# Fitting a nanobody to a helical site on DXP reductoisomerase

The target is 1-deoxy-D-xylulose 5-phosphate reductoisomerase from Enterobacterales, possibly just one domain of it. The site poses a mixed chemical problem: helices present hydrophobic side chains among polar and charged ones, beside a polar loop. A binder has to cover the former without stranding the latter's hydrogen-bonding groups.

Target sequence: MKQLTILGSTGSIGCSTLDVVRHNPEHFRVVALVAGKNVTRMVEQCLEFSPRYAVMDDEASAKLLKTMLQQQGSRTEVLSGATSRLRYGSA

Starting nanobody: QVQLQESGGGLVQPGGSLRLSCAASGSISSIRLMGWYRQAPGKQRELVAAILGTTMRAYADSVKGRFTISRDNAKNTVYLQMNSLKPEDTAVYYCTAQSDETDDLYWGQGTQVTVSS

Predicted starting complex, target first:
């Protein structure tokens, strides 16, 4: 089981990486998803892949994502800012 | 290019109700996330409620149980039903939307809600 942090998860490369994870659930686990401002896609990705962490570039996007995930019963921890990405590195 | 038009604000006594509406127009085919923020004088803008699609809703803790967000996709309109209003709900309420075509939130010009005896 490989643990993954996916940077730019809502972009085309990130979505393609998550497609590989979706088709290989025995081999990969998403630990963190990192994106800019696309809350819509991050909500959907977090509900599908149940990462431990989700990181947004700015606090307004992070607060909206956190509120939405909490009310869907997700345990994903939401963080904001560039320094949050330094805490999680590659898995 | 999305335009958001809010309506339904006004003056109401504590315990009263208001319903806000926000109609989206322009390049709206990819708008899936809509919501409401508010800003009181001297305070930062804060989230009130959001809806993704028509069924996935989120509320700030301060408004849970009193406010309800809903959306009519056919009219591209989001609603905020505000019940049991309190003086601390006094603010300018801004409609927001996010398009799959851009990463930024679009903002309306705001509607004033005043809760006062």
């Amino acid at each position: 089981m490989k643990q993954l942090t996916i940077l730019g998860s809502t972009g085309s490369i990130g979505c393609s990486t998550l497609d590989v994870v979706r088709h290989n659930p025995e081999h990969f686990r998403v630990v963190a998803l990192v994106a800019g401002k696309n809350v819509t896609r991050m909500v959907e990705q977090c509900l599908e892949f149940s990462p431990r962490y989700a990181v947004m570039d700015d606090e307004a996007s992070a607060k909206l994502l956190k509120t939405m995930l909490q009310q869907q019963g997700s345990r994903t921890e939401v963080l904001s800012g560039a320094t949050s990405r330094l805490r999680y590195g590659s898995a | 290019q999305v335009q958001l038009q809010e309506s339904g604000g006004g003056l109401v006594q504590p315990g009263g109700s208001l319903r806000l509406s926000c109609a989206a127009s322009g390049s709206i085919s990819s708008i899936r996330l809509m919501g409401w923020y508010r800003q009181a004088p001297g305070k930062q803008r804060e989230l009130v409620a959001a809806i993704l699609g028509t069924t996935m809703r989120a509320y700030a803790d301060s408004v849970k149980g009193r406010f309800t967000i809903s959306r009519d996709n056919a009219k591209n309109t989001v609603y905020l039903q505000m019940n049991s209003l309190k003086p601390e709900d006094t603010a300018v309420y801004y409609c927001t939307a996010q398009s799959d075509e851009t990463d930024d939130l679009y903002w309306g010009q705001g509607t004033q809600v005043t809760v006062s005896s």

Numbering is sequential along each chain and follows no antibody scheme. All structures and outcomes here are computed and scored by prediction, with nothing measured in a lab.

Initially, the binder's L33, L47, L52, M56 and A58 cover a target patch that includes V39, V43, L64, T67 and M68. Binder R32 pairs with target E44, and binder Q98 hydrogen-bonds to the target backbone at K37, V39 and T40. Each round mutates the template, meaning the best design so far, and is judged against it.

## 1. A58→W

Mutating A58→W in CDR2 is predicted to be strongly deleterious. Alanine rests against target T67 and M68, whereas tryptophan yields no reliable model of the complex. The indole probably cannot fit so near the helix.

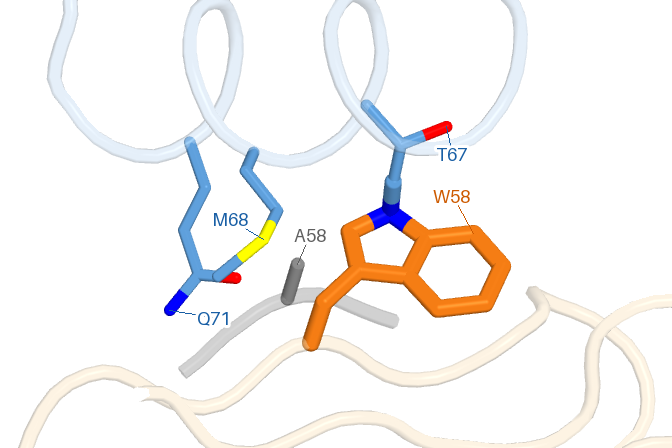
A58→W beside target T67, M68 and Q71, with the old side chain gray, the new one orange and target residues blue. These views use one predicted model apiece and draw its polar contacts as dashes; the description keeps to bonds found in a majority of the models.

## 2. D103→N

With D103→N in CDR3, predicted binding is unchanged. The neutral amide settles against target K37 and N38, which aspartate only grazes. Binder D100 gains a backbone hydrogen bond to N38 while binder Q98 loses one to T40, perhaps an even trade. The template stays.

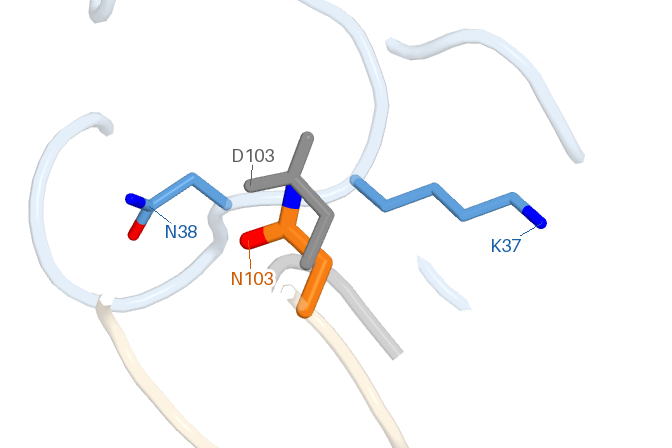
D103→N with target K37 and N38.

## 3. Q98→D

The CDR3 mutation Q98→D is predicted to be neutral and is not kept. The shorter aspartate still hydrogen-bonds to target V39 and T40 but misses the K37 backbone, which binder D103 picks up. Either side chain can accept hydrogen bonds from the exposed backbone amides typical of a helix's first turn.

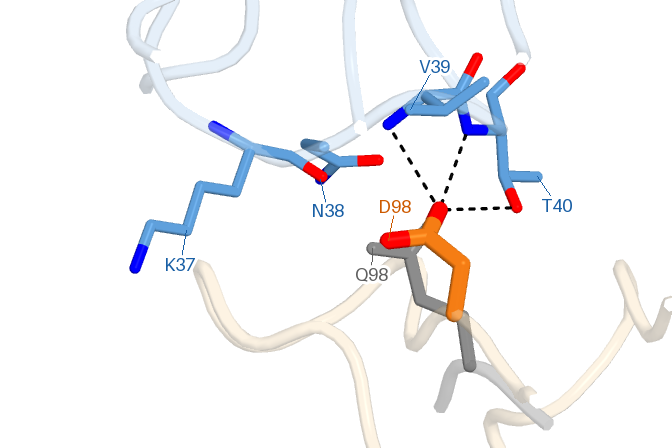
Q98→D with target K37, N38, V39 and T40.

## 4. R32→K

R32→K in CDR1 leaves predicted binding unchanged. Lysine reproduces both the contact with target T40 and the salt bridge to E44, suggesting that either long, cationic side chain serves. The template keeps arginine.

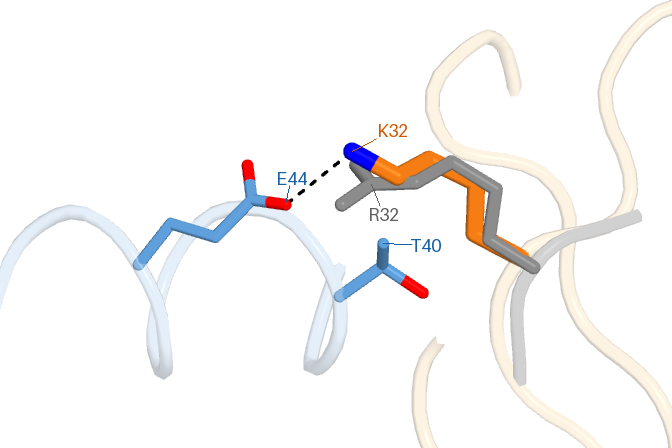
R32→K with target T40 and E44.

## 5. M56→S

M56→S in CDR2 is inferior by the score. Methionine spans target V43, L47, M68 and Q72, while serine just brushes the last two. A small hydroxyl side chain is probably a poor partner for this largely nonpolar surface.

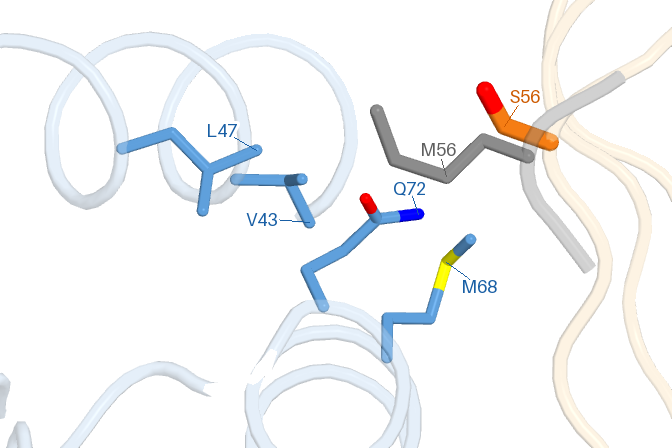
M56→S with target V43, L47, M68 and Q72.

## 6. A58→N

For A58→N, predicted binding is sharply reduced. Alanine's fit against target T67 and M68 gives way to a complex that cannot be placed with confidence. Even a medium-sized side chain appears too much here.

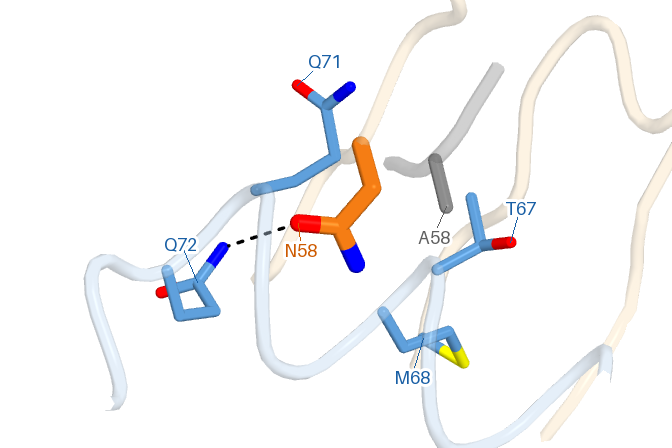
A58→N with target T67, M68, Q71 and Q72.

## 7. A58→G

A58→G is predicted to be beneficial and enters the template. Glycine only skims target T67, M68 and Q71. Several contacts disappear, including binder Y59's backbone hydrogen bond to Q71, while binder D100 gains one to N38. The contacts alone do not explain the gain; removing the methyl may relieve crowding against the helix.

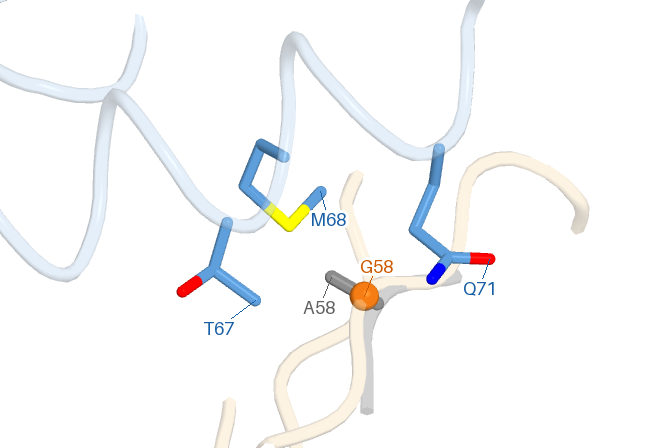
A58→G with target T67, M68 and Q71.

## 8. R57→Y, S99→T, E101→W

Together, R57→Y in CDR2 and S99→T and E101→W in CDR3 reduce predicted binding. Tyrosine lies against target Q71, which arginine hardly reaches, but the CDR3 replacements give up faint contacts with target N38 and R41. Binder L33 also leaves target V39. No single mutation can be blamed.

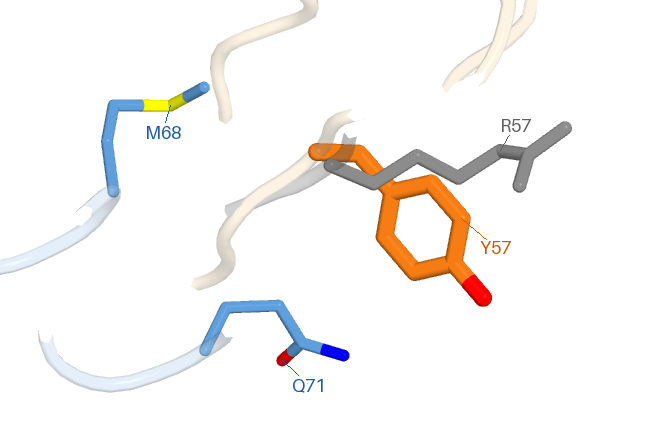
R57→Y with target M68 and Q71.

## 9. G58→D

G58→D is far inferior by the score. Glycine's light contact with target T67, M68 and Q71 is replaced by no dependable binding arrangement. A carboxylate would likely add both crowding and the cost of burying a charge.

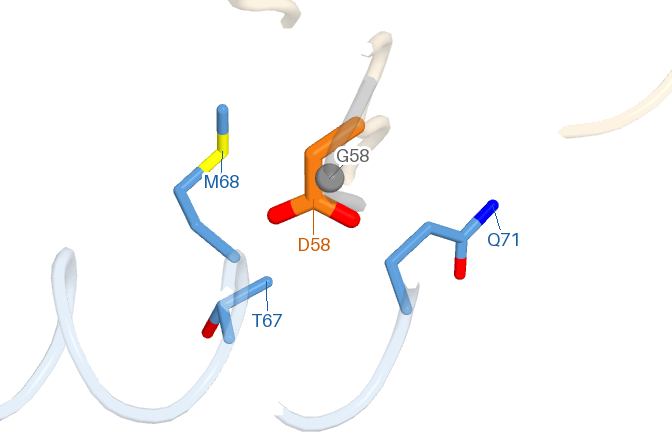
G58→D with target T67, M68 and Q71.

## 10. M56→I

Predicted binding is improved by M56→I, which is carried forward. Isoleucine keeps the contact with target Q72 but gives up L47 and M68. Elsewhere, binder L33 meets target T40, A50 meets M68, and L52 meets E44. A compact, branched hydrophobe may let its neighbours seat better, so methionine's reach seems dispensable.

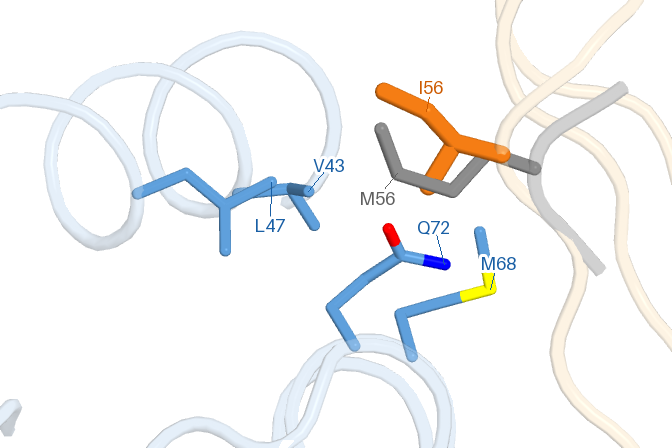
M56→I with target V43, L47, M68 and Q72.

## 11. T102→I

The CDR3 mutation T102→I is predicted to be neutral and is dropped. Threonine scarcely touches target N38, and isoleucine finds no lasting partner, so the added hydrophobic surface apparently goes unused.

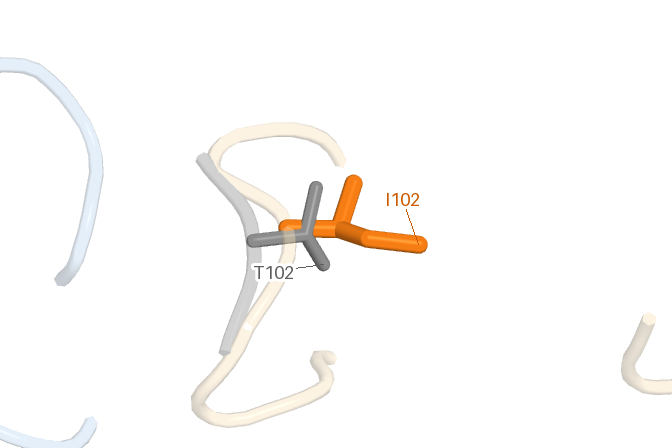
T102→I, with no target residue near enough to draw.

## 12. A50→G

A50→G in CDR2 greatly reduces predicted binding. Alanine's methyl sits against target M68, and glycine all but loses that contact. The deletion may leave a cavity or loosen the binder's strand.

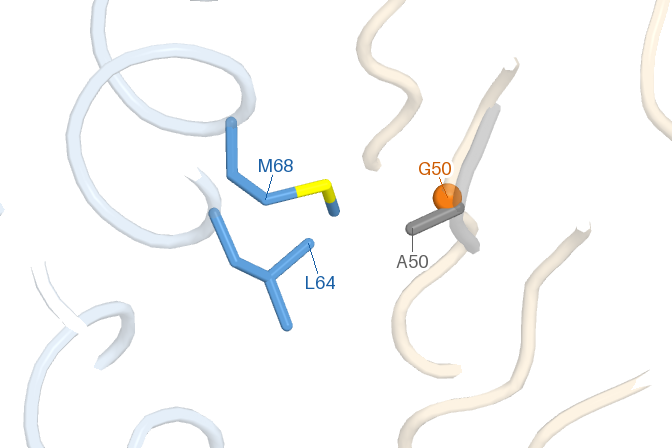
A50→G with target L64 and M68.

## 13. S99→Y

The S99→Y variant is inferior by the score. Serine lies at the fringe of target N38 and T40; tyrosine engages neither consistently. Binder L33 and D100 also lose contact with T40, suggesting that the ring disturbs the surrounding loops.

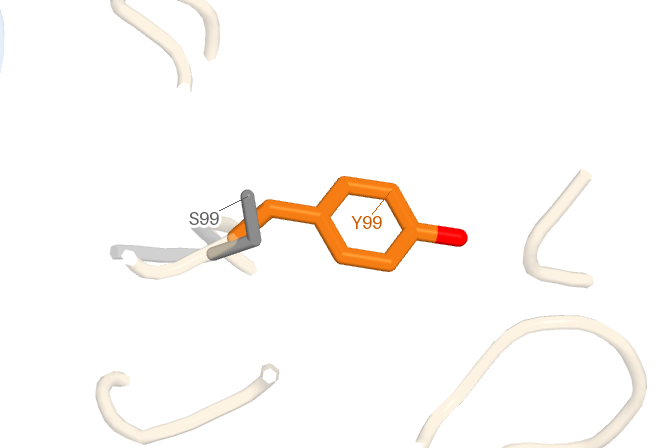
S99→Y, with no target residue near enough to draw.

## 14. L52→F, R57→Q, D100→E

Combining L52→F and R57→Q in CDR2 with D100→E in CDR3 is predicted to be strongly deleterious. Phenylalanine adds target T40 to leucine's V43 and E44 contacts, while binder L33 shifts from T40 to M68. Glutamine stays peripheral. Glutamate retains the backbone hydrogen bonds to target N38 and R41 but approaches the like-charged E44. Crowding and repulsion are both plausible, and this round cannot separate them.

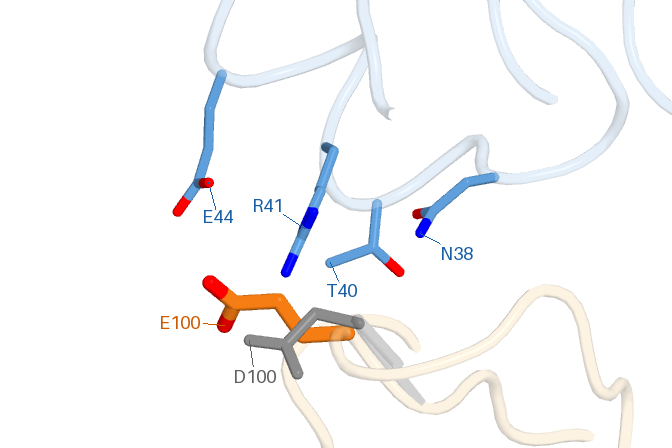
D100→E with target N38, T40, R41 and E44.

## 15. L33→F, Y59→H, D100→Q

With L33→F in CDR1, Y59→H in CDR2 and D100→Q, predicted binding is reduced. Phenylalanine extends beyond target V39 and T40 to L64 and M68, and histidine hydrogen-bonds to Q71, which tyrosine only brushes. However, binder positions 32 and 100 both lose contact with T40. Those losses may outweigh the gains, though the cause is not isolated.

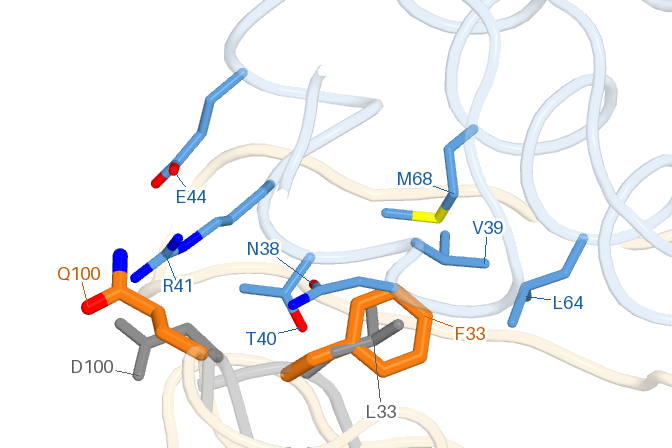
L33→F and D100→Q with target N38, V39, T40, R41, E44, L64 and M68.

## 16. I56→V, R57→T, L105→F

The combination of I56→V and R57→T in CDR2 with L105→F in CDR3 is superior by the score and becomes the template. Valine preserves the contact with target Q72, and threonine adds a backbone hydrogen bond to it. Phenylalanine reaches target L64, a suitable nonpolar partner, where leucine has no stable contact. Binder D103 also hydrogen-bonds to target N38, although binder R32 nears the like-charged R41. The credit belongs to the set.

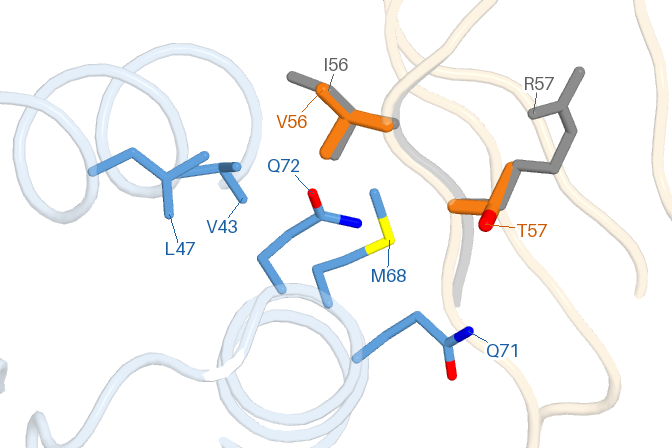
I56→V and R57→T with target V43, L47, M68, Q71 and Q72.

## 17. D100→E

On its own, D100→E is predicted to be neutral. Glutamate stays against target T40 and exchanges a backbone hydrogen bond to N38 for a salt bridge with R41. This hints that the other mutations drove round 14's loss, although the template differs. Aspartate remains.

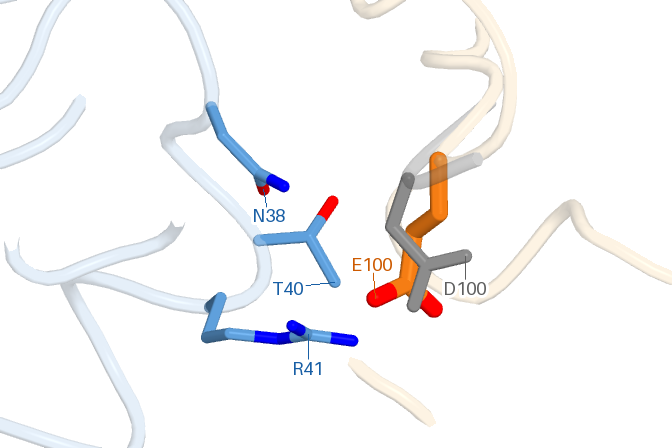
D100→E with target N38, T40 and R41.

## 18. G58→P

Predicted binding is severely reduced by G58→P. Proline presses on target T67 and M68 more than glycine does, but binder T57 loses its backbone hydrogen bond to Q72. The ring's bulk and rigidity probably distort this close approach.

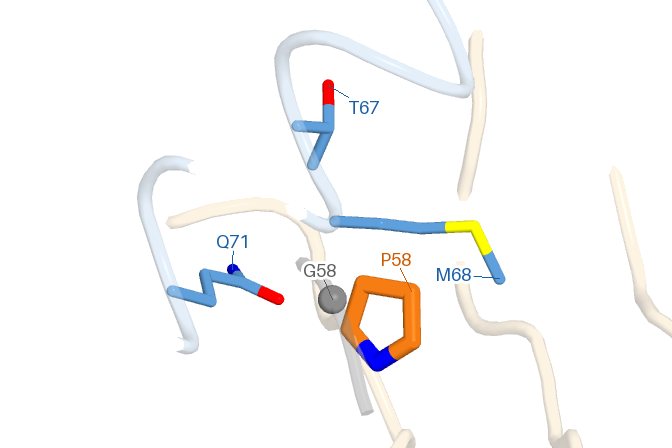
G58→P with target T67, M68 and Q71.

## 19. R32→M, I51→R, L52→F

R32→M in CDR1, with I51→R and L52→F in CDR2, is far inferior by the score. Methionine keeps the contact with target T40 but forfeits the E44 salt bridge. Arginine, like isoleucine, hardly meets target M68, and phenylalanine again spreads onto T40. Binder T57's hydrogen bond to target Q72 also disappears. Any of the three could be responsible, and the template stands.

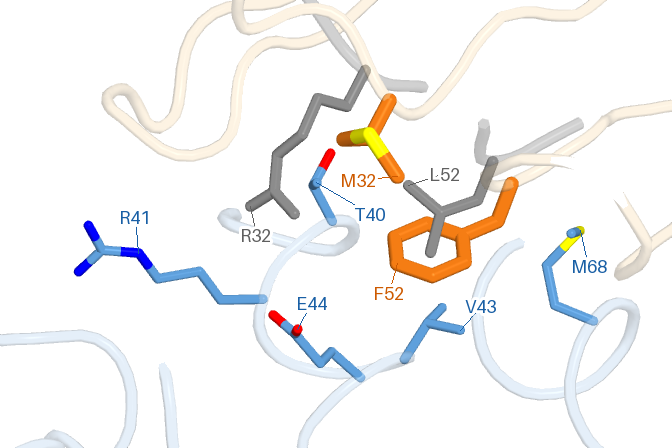
L52→F and R32→M with target T40, R41, V43, E44 and M68.

## The resulting design

The best design comes from round 16 and carries M56→V, R57→T, A58→G and L105→F relative to the start. Its predicted binding is greatly improved, and its interface is modelled with confidence.

Final sequence: QVQLQESGGGLVQPGGSLRLSCAASGSISSIRLMGWYRQAPGKQRELVAAILGTTVTGYADSVKGRFTISRDNAKNTVYLQMNSLKPEDTAVYYCTAQSDETDDFYWGQGTQVTVSS

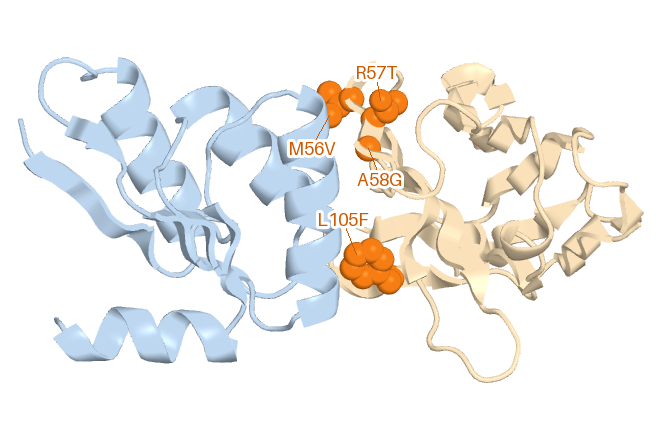
The whole final complex, with the target pale blue, the binder pale orange and side chains that differ from the start as orange spheres.

## What this target wants

Along the target helix bearing T67, M68 and Q71, the predictions favor a close fit: glycine at binder 58, alanine at 50 and a compact hydrophobe at 56. Binder T57 and F105, introduced together with V56, extend the interface to target Q72 and L64. Binder leucines 33, 47 and 52 supply further nonpolar cover.

On the polar side, the predictions support arginine or lysine at binder 32 opposite target E44, and a hydrogen-bond acceptor at 98 facing the backbone of target V39 and T40. Either acid suits binder 100, and aspartate or asparagine suits 103.

The predictions disfavor enlarging binder 58, removing the methyl at 50, serine at 56 and tyrosine at 99. Phenylalanine at 33 or 52 is suspect, but appears only in combinations. Extra contact alone is a poor guide, since several variants gain it while their predicted binding falls.